Q: The target is the cellobiose-specific enzyme IIA of the bacterial phosphotransferase system (PTS), and the binder is a nanobody. Where do they meet?

Target sequence: MTVLEEMQGAAFQIIAHAGEARSHYVEAIRLARADDFEAAQQLIEKGEEAFRSIHDLHLSLIQKEAAGEQLPFSLLLIHAEDQMLTTETIHLLAIEMIEMCKKMNTLSK

Starting nanobody: QVQLQESGGGLVQPGGSLRLSCAASGSISGIDFLGWYRQPPGKQREWVATIAKSGELFYADSVKGRFAISRDNAKNTVYLQMNDLKPEDTAVYYCNAIKGLMASWGQGTQVTVSS

Predicted structure:
Amino acid sequence: MTVLEEMQGAAFQIIAHAGEARSHYVEAIRLARADDFEAAQQLIEKGEEAFRSIHDLHLSLIQKEAAGEQLPFSLLLIHAEDQMLTTETIHLLAIEMIEMCKKMNTLSK
Amino acid sequence: QVQLQESGGGLVQPGGSLRLSCAASGSISGIDFLGWYRQPPGKQREWVATIAKSGELFYADSVKGRFAISRDNAKNTVYLQMNDLKPEDTAVYYCNAIKGLMASWGQGTQVTVSS
């Protein structure tokens, strides 16, 4: 197995799990807009679960580079990195938006 | 968000073949990456194969030469042809679709390879 092929597999796995987490976070916002806050919270937790599996994959690549392995340049891995960062950002925003929905619900009552 | 449903799993002897199907609830022609992943008993889910929107194919080393991913846009279906199956291929196989910022997983189909 070449280092490039190992990186491709890790990148696809990161992208798939980040996309799963993001899908849960976006749906959680939609449920909160419909005042279903219990279901929204469950989806936030599912997204967090999906995102945790990415962290270990990403860390293993960092550790290989830090140990002196030359990792070839890979646009697919850079894309996986931006998916991780954007998913963390969407996670934070989803939590804030759910809180905003809760406040709006109390004001409309 | 596209809903995915896998089928075609089952029990097979070593050296045998199976063809998995993944039916999508909508068009797959615009999906950026379609892929197969598997979760062996007691292990983490691992990547198997991917077909990009461009048609480019990617395989894990453990299945290269034995497995073939393909797509039929007219039927909104992704396939995994698995040949020369080995006991270590035993797993729940999952289909995944990535479009833009969103991804969907299927529910999985069991493949068991035993003598």

A: On a helical surface running mainly from target E5 to V26, with H79 and Q83 alongside. Every structure here is computed, and every verdict on binding comes from a predicted score for the interface, not from a measurement. Numbering is sequential along each chain, with no antibody scheme.

Binder F33, W47, T50 and F58 surround target F12, while binder Y37 hydrogen-bonds to its backbone. Further along, the backbone of the binder's CDR3 loop hydrogen-bonds to target G19, R22 and S23.

Q: The first step is T50Y+F58V, in CDR2. Both original residues touch target F12, and F58 also meets target Q8. What happens?

A: Predicted binding is weaker. The variant has no reliable placement, so its contacts are unknown. Tyrosine may crowd F12, or valine may cover too little of it.

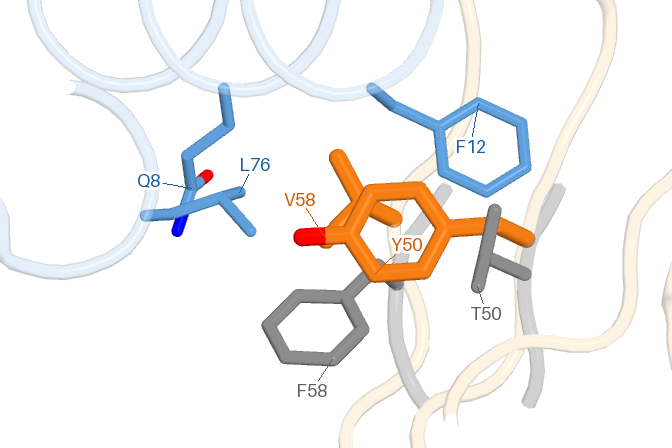
T50Y+F58V is shown near target Q8, F12 and L76, with old side chains gray, new ones orange and target residues blue. The close-ups each come from a single predicted structure, whose polar contacts are dashed; the discussion ignores those that don't recur across predictions.

Q: What about T50S+F58L, which makes both of those neighbors of F12 smaller?

A: This pair is expected to hurt, so the start remains the baseline. No dependable structure emerges, though thinner packing around F12 is a plausible cause.

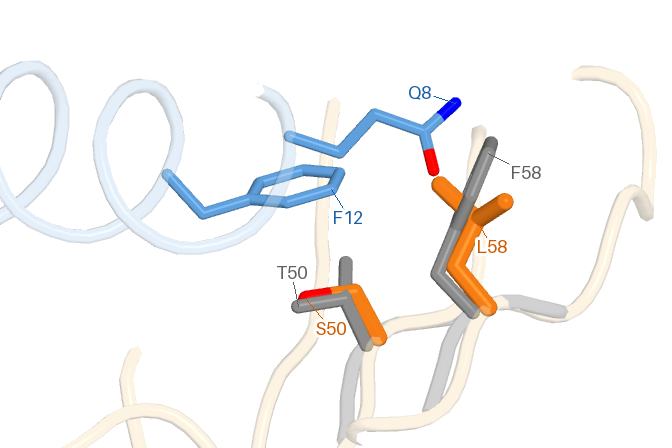
T50S+F58L appears beside target Q8 and F12.

Q: Next is T50V+L101A. T50 touches target F12, while L101 in CDR3 rests against target R22 and hydrogen-bonds to it through the backbone.

A: It is predicted to be tolerated, with no clear gain, and is not kept. V50 and A101 preserve those contacts, and binder W47 adds one with target Q13. Apparently neither the threonine hydroxyl nor the full leucine side chain is essential.

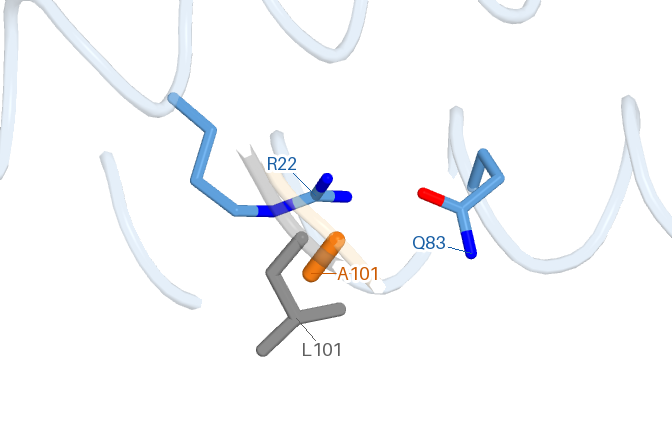
L101A is drawn with target R22 and Q83.

Q: How does F58W+G100A fare? F58 lies against target Q8 and F12, and G100 only grazes target Q83.

A: It is inferior by the score, with no trustworthy geometry to inspect. The larger ring may fit poorly, or the loop may need glycine's flexibility; this step cannot separate the two.

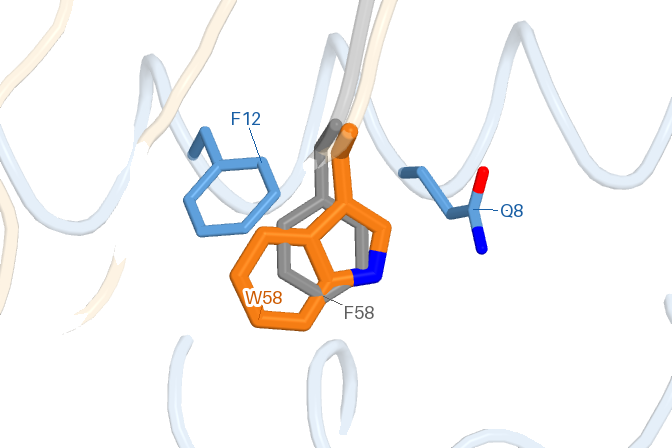
F58W is shown next to target Q8 and F12.

Q: And M102V+A103H, in CDR3? M102 touches target S23 and V26, while A103 sits on target G19 and makes backbone hydrogen bonds to G19 and S23.

A: Predicted binding is about the same, and the baseline stays. The nanobody shifts, leaving V102 without a steady partner, while H103 meets target I15 and hydrogen-bonds to Q83. Binder Q39 gains a hydrogen bond to target E20, but binder Y37 and R45 lose theirs to F12 and Q13. The gains and losses seem to cancel.

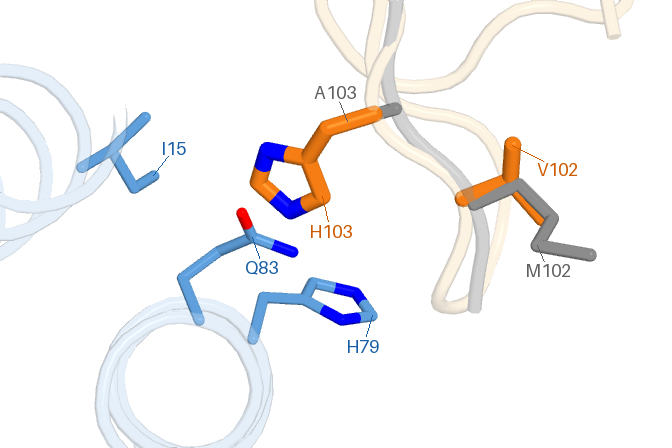
M102V+A103H is shown with target I15, H79 and Q83, the old binder superimposed on the new pose.

Q: What if those same residues, lying along target G19, S23 and V26, change by M102L+A103Y?

A: That variant is predicted to bind worse, and its position on the target is uncertain. G19 has no side chain and lets the binder's backbone come close, so a tyrosine may obstruct that approach without finding the alternative fit seen with histidine.

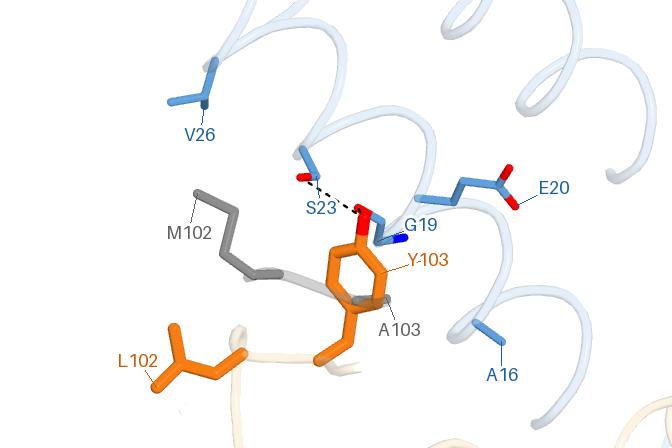
M102L+A103Y appears with target A16, G19, E20, S23 and V26.

Q: Now F58R+I98V. F58 contacts target Q8 and F12, and I98 in CDR3 contacts target I15 and A16.

A: Predicted binding is stronger, and this becomes the baseline. R58 still lies against Q8 and F12 and adds a hydrogen bond to Q8, which binder W47 now touches too. V98 keeps only I15. Arginine plausibly suits this spot by offering a hydrocarbon stem to the ring and a polar tip to the glutamine, although either mutation could account for the gain.

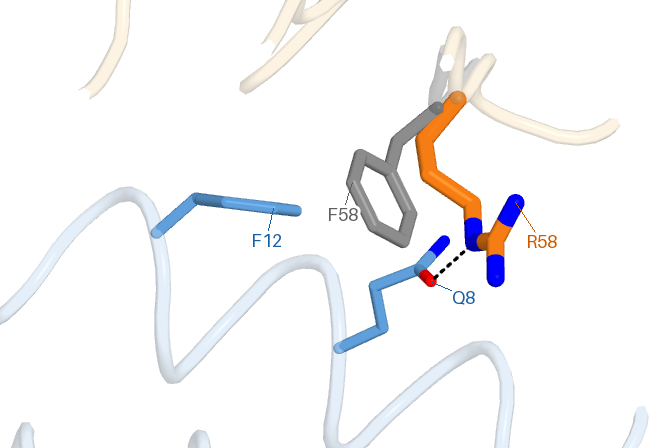
F58R is drawn beside target Q8 and F12.

Q: From there, R58Y+V98I replaces the arginine bonded to target Q8 and the valine on target I15. What is the result?

A: The pair is predicted to be damaging. I98 regains target A16, but Y58 touches only F12, and binder W47 also loses Q8. This suggests that engaging Q8 matters more than extra bulk at 98.

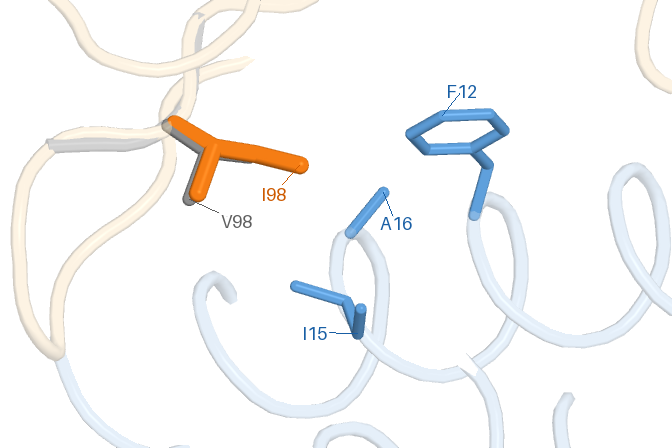
V98I is shown with target F12, I15 and A16.

Q: What about F33V+L101W? F33 in CDR1 leans on target F12, and L101 on target R22.

A: Predicted binding is far weaker, and no convincing complex results. Valine may strip cover from F12, tryptophan may be too large beside R22, or both.

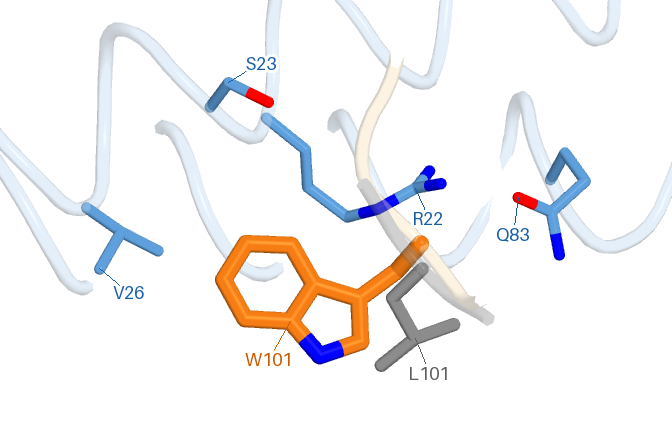
L101W appears among target R22, S23, V26 and Q83.

Q: The next step is N96Y+G100L, both in CDR3. N96 rests on target A16, and G100 just brushes target R22 and Q83.

A: It is far inferior by the score. The new contacts cannot be assigned, but both mutations add bulk, so crowding or a distorted loop is possible.

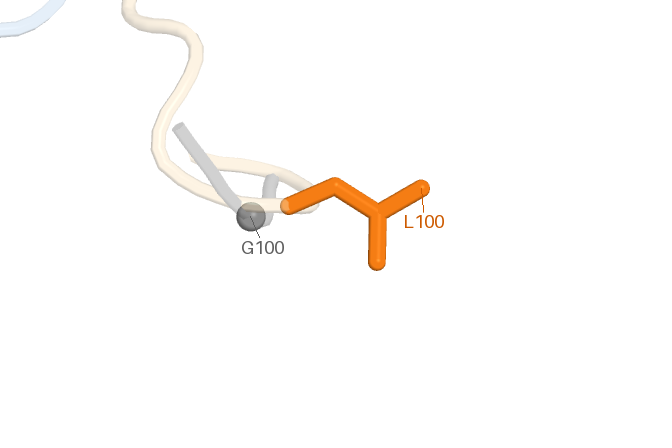
G100L is shown with the variant superimposed on the earlier design's pose and no target residue near enough to draw.

Q: What does N96S do alone, shortening the side chain that meets target A16?

A: It is expected to hurt. S96 hardly reaches A16, and binder W47 and R58 lose their packing against target Q8. New contacts elsewhere, including binder V98 with A16, apparently do not compensate.

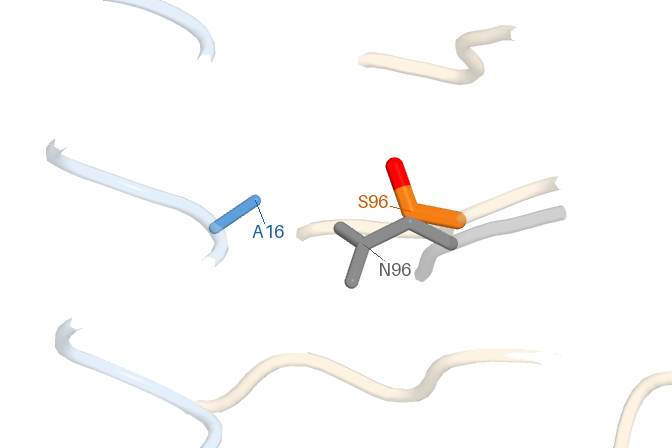
N96S is drawn next to target A16.

Q: And N96Y alone, at that same contact with A16?

A: It is predicted to bind far worse, so this mutation needs no help from G100L to do great harm. There is no reliable structure, but the space against A16 probably cannot hold a ring.

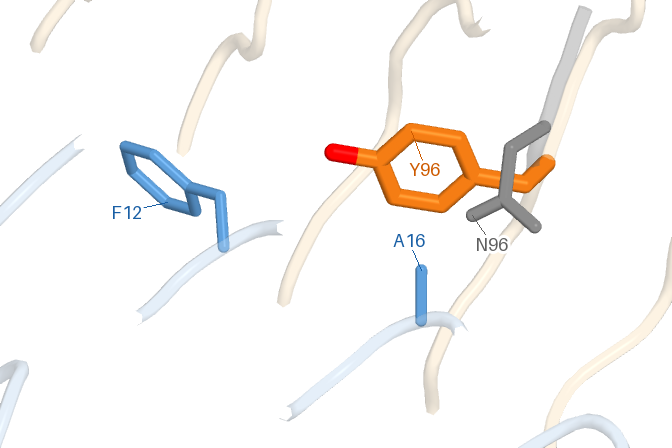
N96Y is shown with target F12 and A16.

Q: L101G removes the side chain lying against target R22. How does that fare?

A: Predicted binding is far stronger, and L101G joins F58R+I98V in the baseline. G101 keeps the backbone hydrogen bond to R22, and binder M102 now rests against that arginine. Glycine may let the loop adopt a shape that other residues resist, which would fit the lack of gain when alanine accompanies T50V.

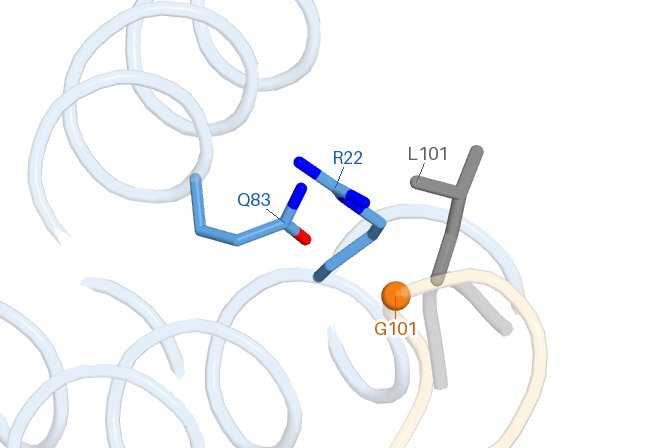
L101G appears beside target R22 and Q83.

Q: Then F33Y+A103G? In this baseline, F33 touches target F12 and I15. A103 touches target A16 and G19, with backbone bonds to G19 and S23.

A: The pair is predicted to be advantageous and is carried forward. Y33 keeps both partners and reaches target H79. G103 gives up alanine's packing but retains the backbone bonds. Binder N96 picks up contact with A16, while G101 loses its bond to R22. The longer aromatic side chain or the more flexible loop could be responsible.

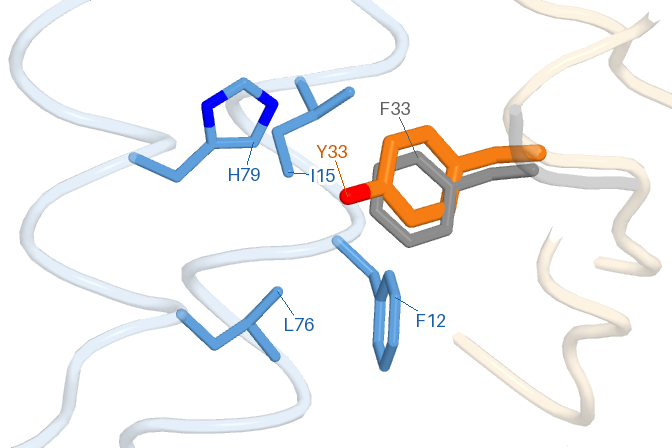
F33Y is drawn with target F12, I15, L76 and H79.

Q: What about N96M+G100S? N96 sits against target A16, and G100 is only marginally in contact with target R22.

A: It is predicted to be highly damaging. M96 still touches A16 and S100 still skims R22, so the contacts do not explain the loss.

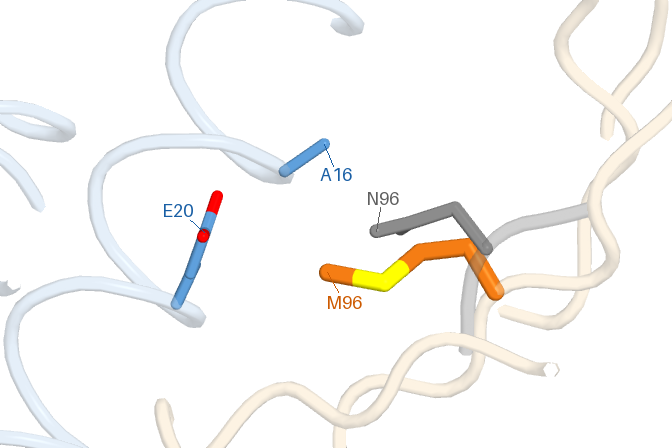
N96M is shown near target A16 and E20.

Q: G101F puts a ring where glycine lightly brushes target A18, G19, R22 and Q83. What follows?

A: The variant is predicted to bind worse and is dropped. F101 touches target R22 and T86 and restores the backbone bond to R22, but binder M102 loses its contact there. The added contacts may not repay that loss or the reduced backbone freedom.

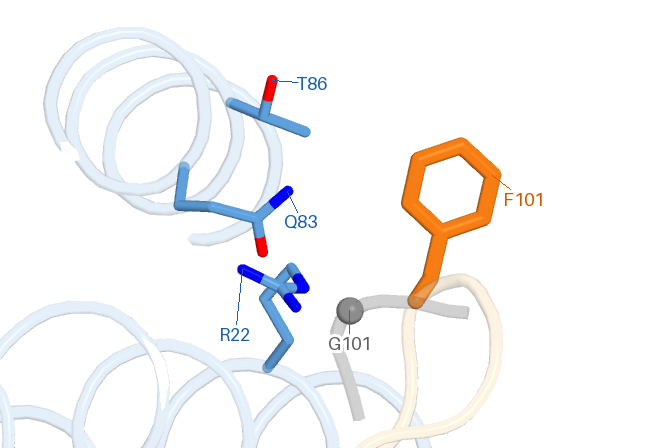
G101F appears with target R22, Q83 and T86.

Q: Which design comes out best overall?

A: The one carrying F33Y+F58R+I98V+L101G+A103G. It is predicted to bind far better than the start, with moderate confidence in the modelled interface.

Its sequence is: QVQLQESGGGLVQPGGSLRLSCAASGSISGIDYLGWYRQPPGKQREWVATIAKSGELRYADSVKGRFAISRDNAKNTVYLQMNDLKPEDTAVYYCNAVKGGMGSWGQGTQVTVSS

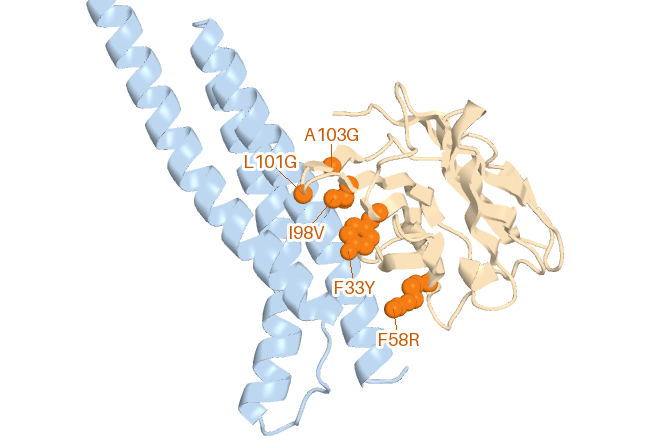
The whole final complex is shown with the target pale blue, the binder pale orange and the side chains that differ from the start as orange spheres.

Q: So what does this target want from a binder?

A: The predictions favor aromatic cover for target F12 from binder Y33, Y37 and W47, with a compact threonine or valine at 50. At 58 they favor arginine, which reaches both F12 and Q8. Around target I15 and A16, they favor valine at binder 98 and asparagine at 96, with W105 hydrogen-bonding to target E20.

In CDR3, they favor glycine at 101, methionine at 102 lying across target R22, S23 and V26, and a small residue at 103 whose backbone bonds to G19 and S23. Of the retained mutations, only L101G shows its benefit alone; the others come in pairs.

The predictions argue against a ring at 101 and against either tyrosine or serine at 96. Variants with valine, leucine, tryptophan or tyrosine at 58, or without glycine at 100, also fall behind, though always alongside another mutation.